Substitutions in a minibinder against a MarR family regulator

The starting design was a 68-residue helical minibinder, modelled with its second and third helices lying against a DNA-binding MarR family transcriptional regulator from Actinomycetes. All structures and binding outcomes here were predicted in silico, not measured.

Target sequence: MCDSNNRLGNIPHVKYCYDGLVTENLADDHRITAIGLLFEVHTGLAARFAAQFEEHGLSTVEFEVLMRLRRSAGHQLRMTDLAAQAALSTSGATRVVDRMVRDGLVCRRACPSDRRSSYAVLTRAGQQRLDDTLPGHLQLIEQWFTGQFEPAELTTLLDTLRRLRDAVHPQATAGSDEATASVR

Starting design: MGLTPENIEEAMEELRKLMEENKGAESEEDFRAKVQEGYEEFVDDNDLDNYYLMFPILFYFVYIELYL

The two are predicted to dock like this:
């Protein structure tokens, strides 16, 4: 019989069945369950939020842009920082922002220090759209997420999620000052 | 409309095509970036704006489907 150690090149971790032993499938690994739970929670929340954003004439990505600008100093971000925060490609962020400019929700301003770059800036109309959308969004957040926990449990969860986010997506606060980044 | 099973499957099918098209990428980072660019163009071209931010999740599930 073949020695399992001699089957070079059949990575990933697919085990060989020798002497009638059946080995575990990597798809059953508890780490797959862990990340799956996170994504399943996100998917459930995202569907509820998207439906409510649509009632206010916003797509999910448009709401994301408005919120990130609103929470940034001067209600603006460099286009590259916005793309990094939202985990979009630069061309994807450009297409979304340009559509929002046509709709009057955002405007662009030239960066004084670099003519090749620009800021996305929240307009009064964009701020109003966000202000109209937020009360219902906050009700859904409380109902489906924050209200599911005792206060201390929620605090621990958020602290844990910040540590994970800082490890895997530090650009989520790109362009933010240190004080703002620490509380987001 | 919001996230529907039909639109999710359409987005996942596009990701399958994009992953096949980009198999020769120089690195895992380059592979993901090229697939993301194509996905965002597809989402934009098909009026699926609610699916822009779904890329990380759908990429993961399709990647697991194809390679694990």
């Amino acid at each position: 019989m073949c020695d399992s150690n001699n089957r070079l090149g059949n990575i990933p971790h697919v085990k060989y069945c020798y002497d009638g032993l059946v080995t575990e499938n990597l798809a059953d690994d508890h780490r797959i369950t862990a990340i799956g739970l996170l994504f399943e929670v996100h998917t459930g929340l995202a569907a509820r939020f998207a439906a409510q954003f649509e009632e206010h004439g916003l797509s999910t990505v448009e709401f994301e842009v408005l919120m990130r600008l609103r929470r940034s100093a001067g209600h603006q971000l460099r286009m590259t920082d916005l793309a990094a925060q939202a985990a979009l490609s630069t061309s994807g962020a450009t297409r979304v922002v340009d559509r929002m400019v046509r709709d009057g929700l955002v405007c662009r301003r030239a960066c004084p220090s670099d003519r090749r770059s620009s800021y996305a800036v929240l307009t009064r109309a964009g701020q109003q759209r966000l202000d109209d959308t937020l009360p219902g969004h906050l009700q859904l957040i409380e109902q489906w997420f924050t209200g599911q926990f005792e206060p201390a449990e929620l605090t621990t969860l958020l602290d844990t999620l910040r540590r994970l986010r800082d490890a895997v997506h530090p650009q989520a606060t790109a362009g933010s000052d240190e004080a703002t980044a620490s509380v987001r | 409309m919001g996230l529907t099973p039909e639109n999710i499957e359409e987005a996942m099918e596009e990701l399958r095509k994009l992953m096949e098209e980009n198999k020769g990428a120089e690195s895992e980072e380059d592979f993901r970036a090229k697939v993301q660019e194509g996905y965002e163009e597809f989402v934009d071209d098909n009026d699926l704006d609610n699916y822009y931010l779904m890329f990380p999740i759908l990429f993961y599930f399709v990647y697991i489907e194809l390679y694990l």

Binder helix 2 made mostly polar contacts. Its Gln36, Glu37 and Glu40 formed hydrogen bonds to target Ala87, Ser91 and Ser89 respectively, and its Asp44 formed salt bridges with target Arg95 and Arg99. Early in helix 3, binder Asp49 also paired with target Arg99, and binder Asn50 hydrogen-bonded to target Thr60.

The rest was largely hydrophobic. Binder Tyr52 and Leu53 gathered around target Val61, while binder Ile57, Tyr60 and Phe61 met target Phe39. Near the binder's N-terminus, Leu3 rested on target Ala46 and Ala47. Each variant carried a substitution in the binder and was compared with the working design, meaning the best one up to that point.

The variant p.Glu26Lys was strongly disfavored by the calculation. Glu26 sat in a binder loop with no persistent target contact, and the lysine variant could not be placed reliably on the target. The contacts therefore offered no explanation, and the starting design was retained.

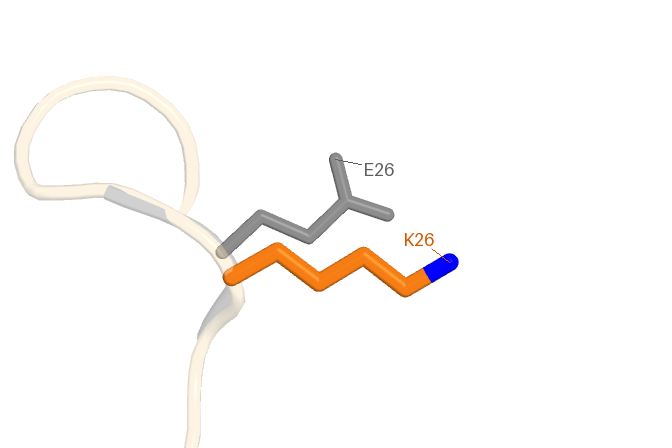
Close-up of p.Glu26Lys laid onto the earlier design's pose, with the old side chain gray and the new one orange; target residues, otherwise blue, are too distant to be drawn. These views use one predicted model apiece and draw its polar contacts as dashes; the description keeps to bonds found in a majority of the models.

For p.Asp47Asn, predicted affinity was essentially unchanged. Neither the acid nor the amide held a contact with the target from this loop between binder helices 2 and 3, so the charge there appeared to matter little. The substitution was not kept.

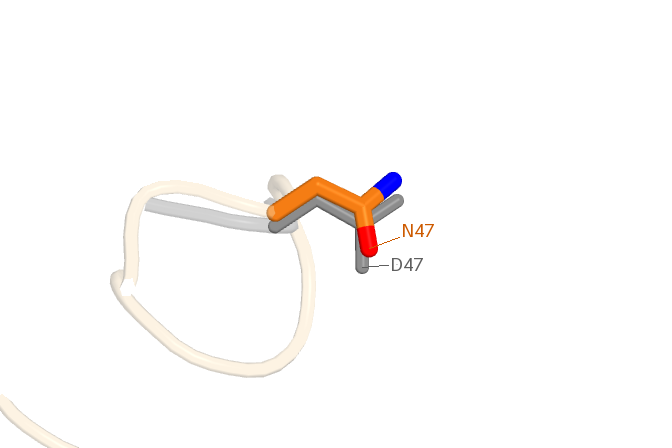
The site of p.Asp47Asn, with no target residue near enough to draw.

The substitution p.Phe61Lys was predicted to improve binding and entered the working design. In helix 3, Phe61 had leaned against target Phe39, whereas the lysine found no lasting partner. That aromatic contact was evidently dispensable, although its loss did not explain the gain.

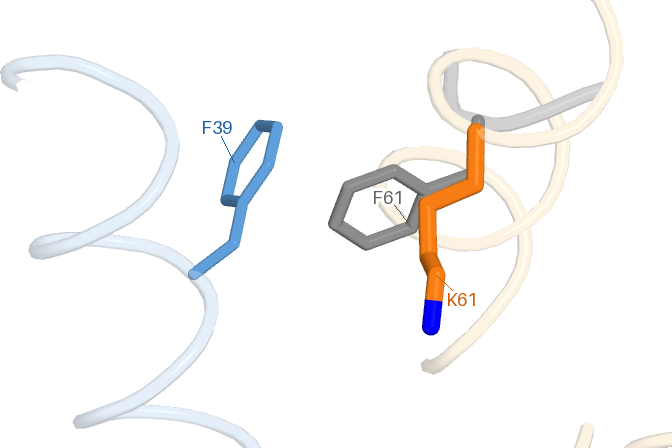
Close-up of p.Phe61Lys with target Phe39.

With p.Asp49Gly, the predicted effect was negative, and Asp49 stayed. The aspartate had lain against target Ser59 and formed a salt bridge with Arg99, while glycine only grazed target Ser59 and Val61. Removing the acid should have eased repulsion from nearby target Glu62, but the lost contacts, and perhaps glycine's poor fit in a helix, seemed to outweigh that.

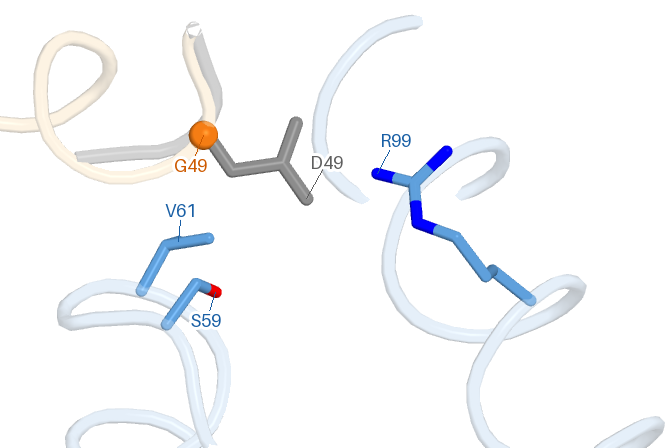
View of p.Asp49Gly with target Ser59, Val61 and Arg99.

The loop substitution p.Ala25Thr was predicted to be harmless, but brought no advantage and was left out. Neither residue engaged the target consistently. Elsewhere, binder Leu53 gained packing against target Thr60, to no evident benefit.

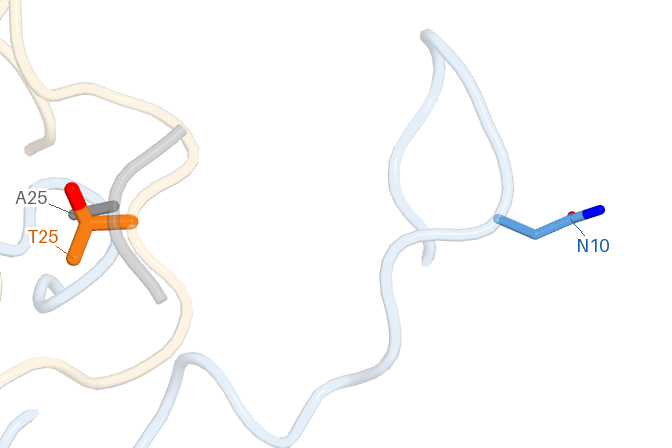
The site of p.Ala25Thr, shown with target Asn10.

For p.Met54His, predicted affinity was lower, so methionine was retained. From helix 3, Met54 had brushed target His42 and Thr43, and histidine made similarly faint contact with His42 and Ala46. Binder Asp44 gained packing against target Arg95, while binder Asp49 lost its packing against target Ser59. A rigid, polar ring may have suited this edge of the interface less well than a flexible, nonpolar chain.

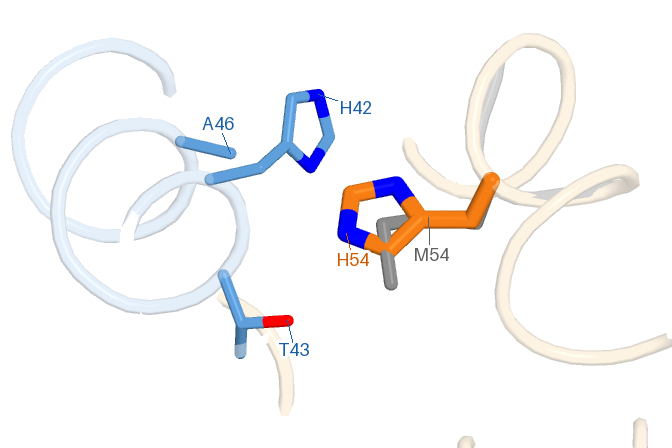
Close-up of p.Met54His with target His42, Thr43 and Ala46.

The charge reversal p.Lys23Asp had a neutral predicted effect and was not adopted. This binder loop position had no stable contact with the target under either charge, which probably explained its tolerance.

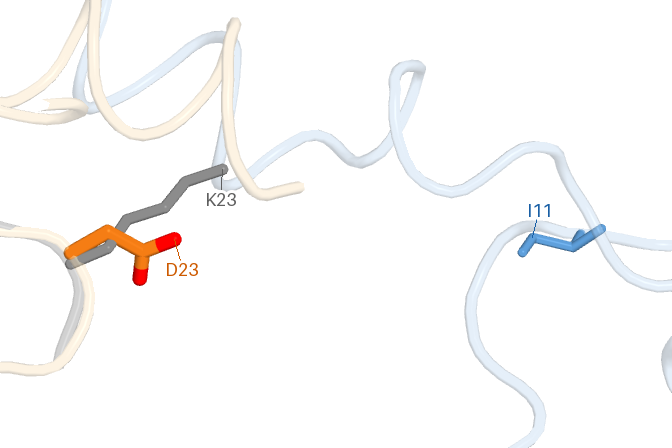
View of p.Lys23Asp with target Ile11.

The variant p.Arg32Tyr was favored by the calculation and became the working design, alongside Lys61. Position 32 lay in helix 2, but neither arginine nor tyrosine maintained a target contact, and a hydrogen bond from binder Asn50 to target Thr60 disappeared. The contacts did not account for the improvement; an effect on the binder's own fold or charge was possible.

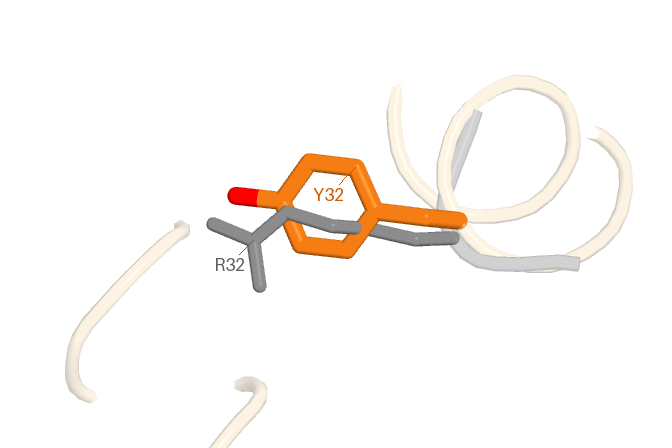
The site of p.Arg32Tyr, with no target residue within drawing range.

Tried on the design carrying Tyr32, p.Asp49Gly was predicted to impair binding and was discarded. The salt bridge to target Arg99 and the packing against Ser59 gave way to glancing contacts with target Ser59, Thr60 and Val61. Binder Asn50 recovered its hydrogen bond to target Thr60, which apparently did not make up the loss.

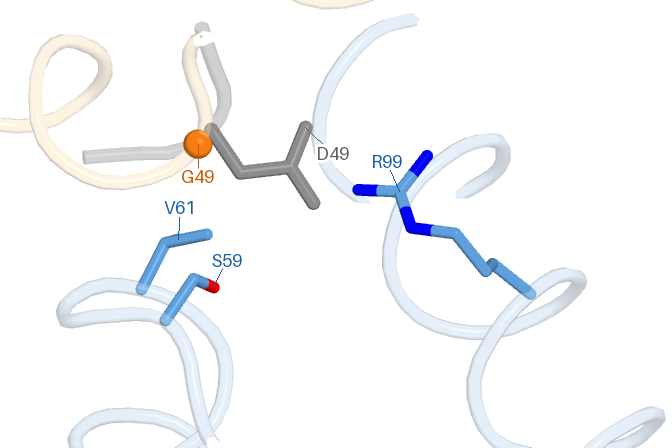
Close-up of p.Asp49Gly with target Ser59, Val61 and Arg99.

When p.Glu26Lys was repeated on this working design, predicted affinity hardly moved, and Glu26 was kept. Neither side chain had a regular partner on the target. The earlier large penalty thus seemed to reflect that particular background or an uncertain prediction, more than any need for glutamate in this loop.

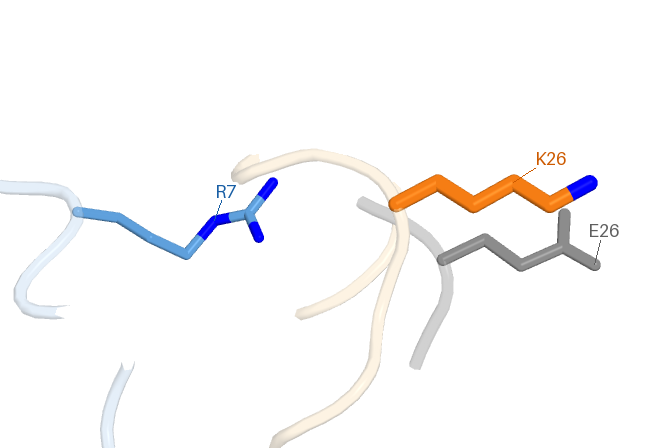
The site of p.Glu26Lys, shown with target Arg7.

The substitution p.Glu40Leu was predicted to be very harmful and was rejected. From helix 2, Glu40 had hydrogen-bonded to both the backbone and the side chain of Ser89 in a target loop. Leucine, whose side chain cannot make such bonds, settled against target Leu88, and the binder shifted on the target. Binder Glu37 gained a hydrogen bond to target Ser91 and a salt bridge to Arg95, and binder Asn50 bonded to target Thr60. The size of the penalty despite these gains suggested that the bonds to Ser89 helped hold the binder in position.

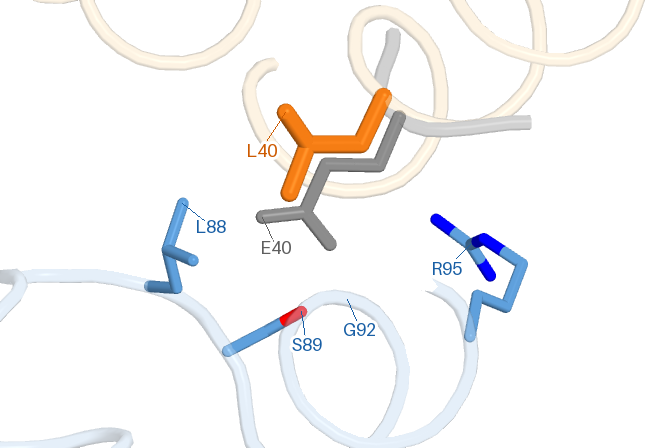
View of p.Glu40Leu with target Leu88, Ser89, Gly92 and Arg95.

With p.Leu53Thr, predicted affinity was lower, and the working design stood. Leu53 in helix 3 had fitted against target Val61 and Glu64, whereas threonine only skimmed target His42, Thr60 and Glu64. Although binder Asn50 gained a hydrogen bond to Thr60, the shorter, more polar side chain probably left this hydrophobic contact underfilled.

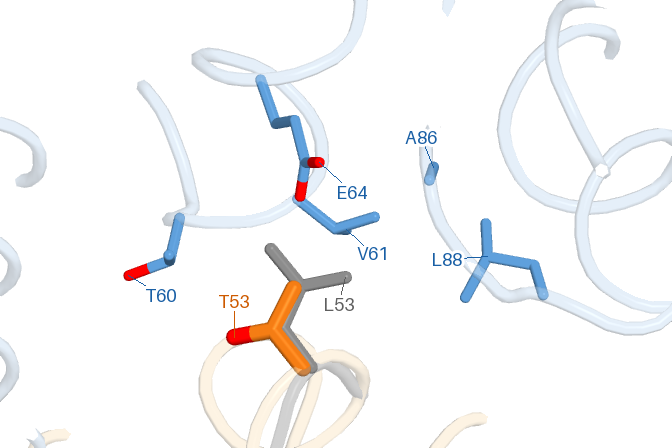
Close-up of p.Leu53Thr with target Thr60, Val61, Glu64, Ala86 and Leu88.

The variant p.Ile57Phe was disfavored by the calculation and set aside. Both side chains reached from helix 3 to target Phe39 and His42, so a change of partners could not explain the result. The larger, flat ring may simply have fitted that surface less comfortably than isoleucine.

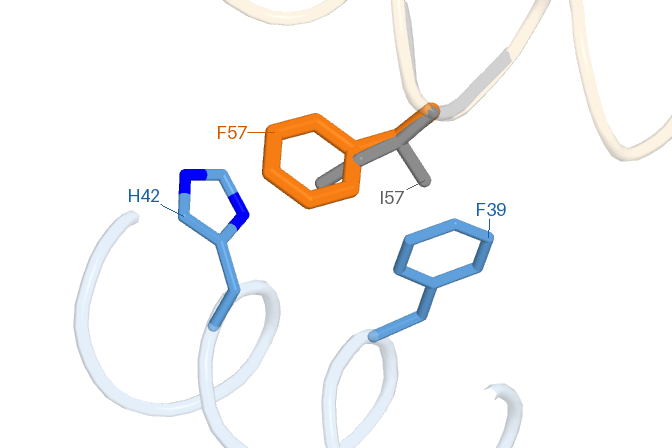
View of p.Ile57Phe with target Phe39 and His42.

For p.Leu3Ile, the predicted effect was positive, and it joined Tyr32 and Lys61 in the working design. Isoleucine kept the contacts with target Ala46 and Ala47 and extended them to Ala50, a turn further along the same helix. Binder Met1 also came to rest against target Glu54. Alanines make a shallow, nonpolar surface, and a side chain branching closer to the backbone may have let the binder's N-terminal loop lie more snugly along it.

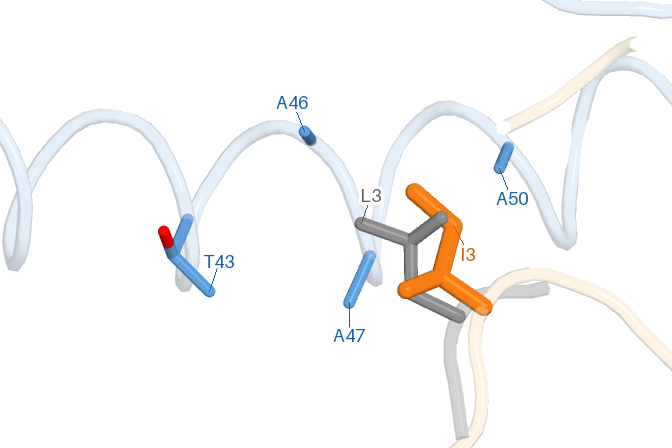
Close-up of p.Leu3Ile with target Thr43, Ala46, Ala47 and Ala50.

The substitution p.Asp44Ser was predicted to be harmless, though not helpful enough to keep. Serine gave up the salt bridges to target Arg95 and Arg99 and retained only marginal contact with them. Binder Glu40 and Glu41 gained packing against target Gly92 and Arg95 respectively, while packing was lost between binder Met1 and target Glu54, and between binder Asp49 and target Ser59 and Val61. Either the new contacts compensated or these salt bridges had contributed less than their appearance implied.

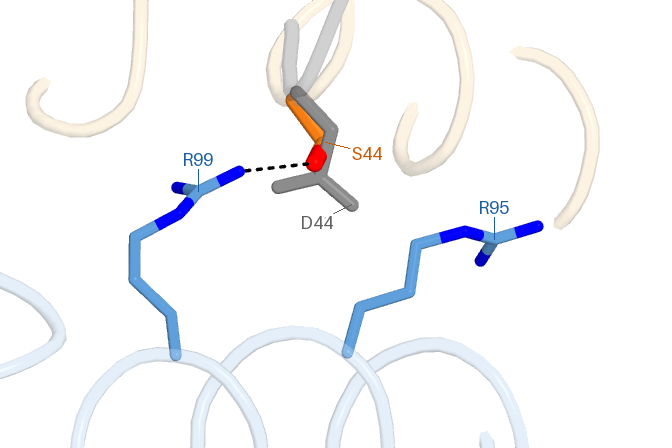
View of p.Asp44Ser with target Arg95 and Arg99.

On the design carrying Ile3, p.Asp49Gly gave a much lower predicted affinity and was dropped. Here Asp49 had packed against target Val61 as well as Ser59, while still pairing with Arg99. Glycine left only light contact with target Ser59, Thr60 and Val61. Binder Asn50 also exchanged its backbone hydrogen bond and packing with Thr60 for a different hydrogen bond. The penalty may have been larger because this background had more local packing to lose.

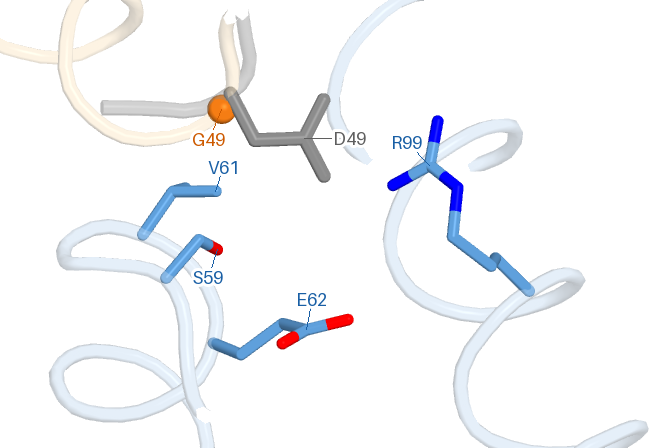
Close-up of p.Asp49Gly with target Ser59, Val61, Glu62 and Arg99.

The variant p.Leu53Gly was predicted to impair binding severely and was not carried forward. Packing against target Val61 and Glu64 vanished, leaving a trace of contact with His42. Binder Asn50 gained a hydrogen bond to target Thr60, but binder Gly2 lost its bond to target Glu54, and binder Ile3 and Asp49 lost packing against target Ala50 and Val61 respectively. Taken with the threonine result, this suggested that the cost grew as the side chain shrank, perhaps compounded by a less stable helix.

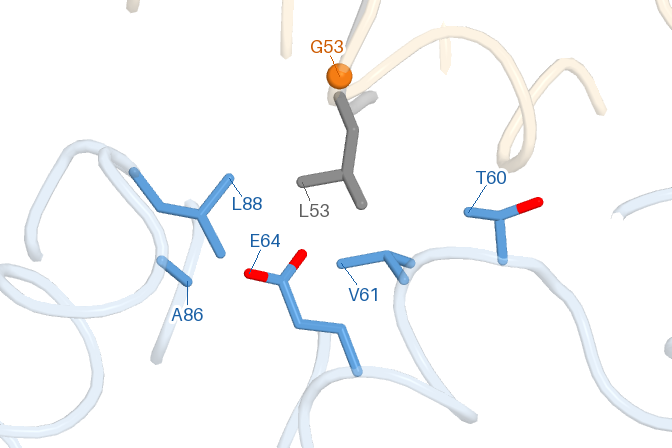
View of p.Leu53Gly with target Thr60, Val61, Glu64, Ala86 and Leu88.

The best design overall was p.Leu3Ile + p.Arg32Tyr + p.Phe61Lys. Its predicted affinity was far higher than that of the starting design, and its interface was modelled with confidence.

Final design: MGITPENIEEAMEELRKLMEENKGAESEEDFYAKVQEGYEEFVDDNDLDNYYLMFPILFYKVYIELYL

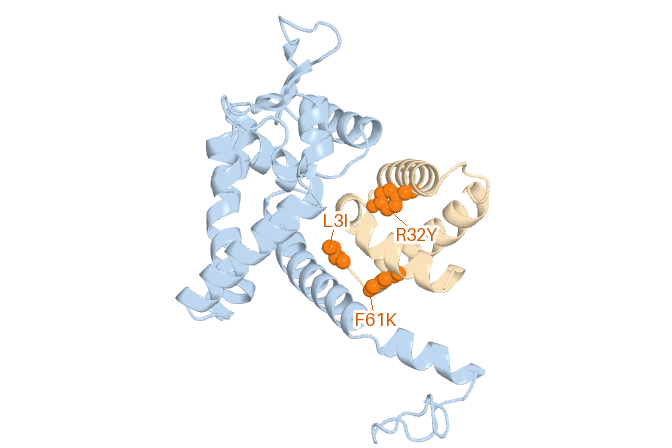
The whole final complex, with the target pale blue, the binder pale orange and the side chains of p.Leu3Ile + p.Arg32Tyr + p.Phe61Lys as orange spheres.

Against this target, the predictions favored a binder combining well-placed acids with aliphatic packing. The acids that mattered were Glu40, hydrogen-bonded to target Ser89, and Asp49, paired with target Arg99, whereas Asp44 could give way to serine. The preferred aliphatic residues were Leu53 against target Val61 and Glu64, Ile57 against target Phe39 and His42, and Ile3 along target Ala46, Ala47 and Ala50. Binder Gln36, Asn50, Tyr52 and Tyr60 also remained in the interface, but their preferences went untested. Tyrosine at binder position 32 and lysine at 61 were favored without any sustained target contact.

The changes to avoid, according to the calculation, were leucine in place of the hydrogen-bonding acid at binder position 40, glycine at 49, a small side chain at 53, histidine at 54 and the bulkier phenylalanine at 57.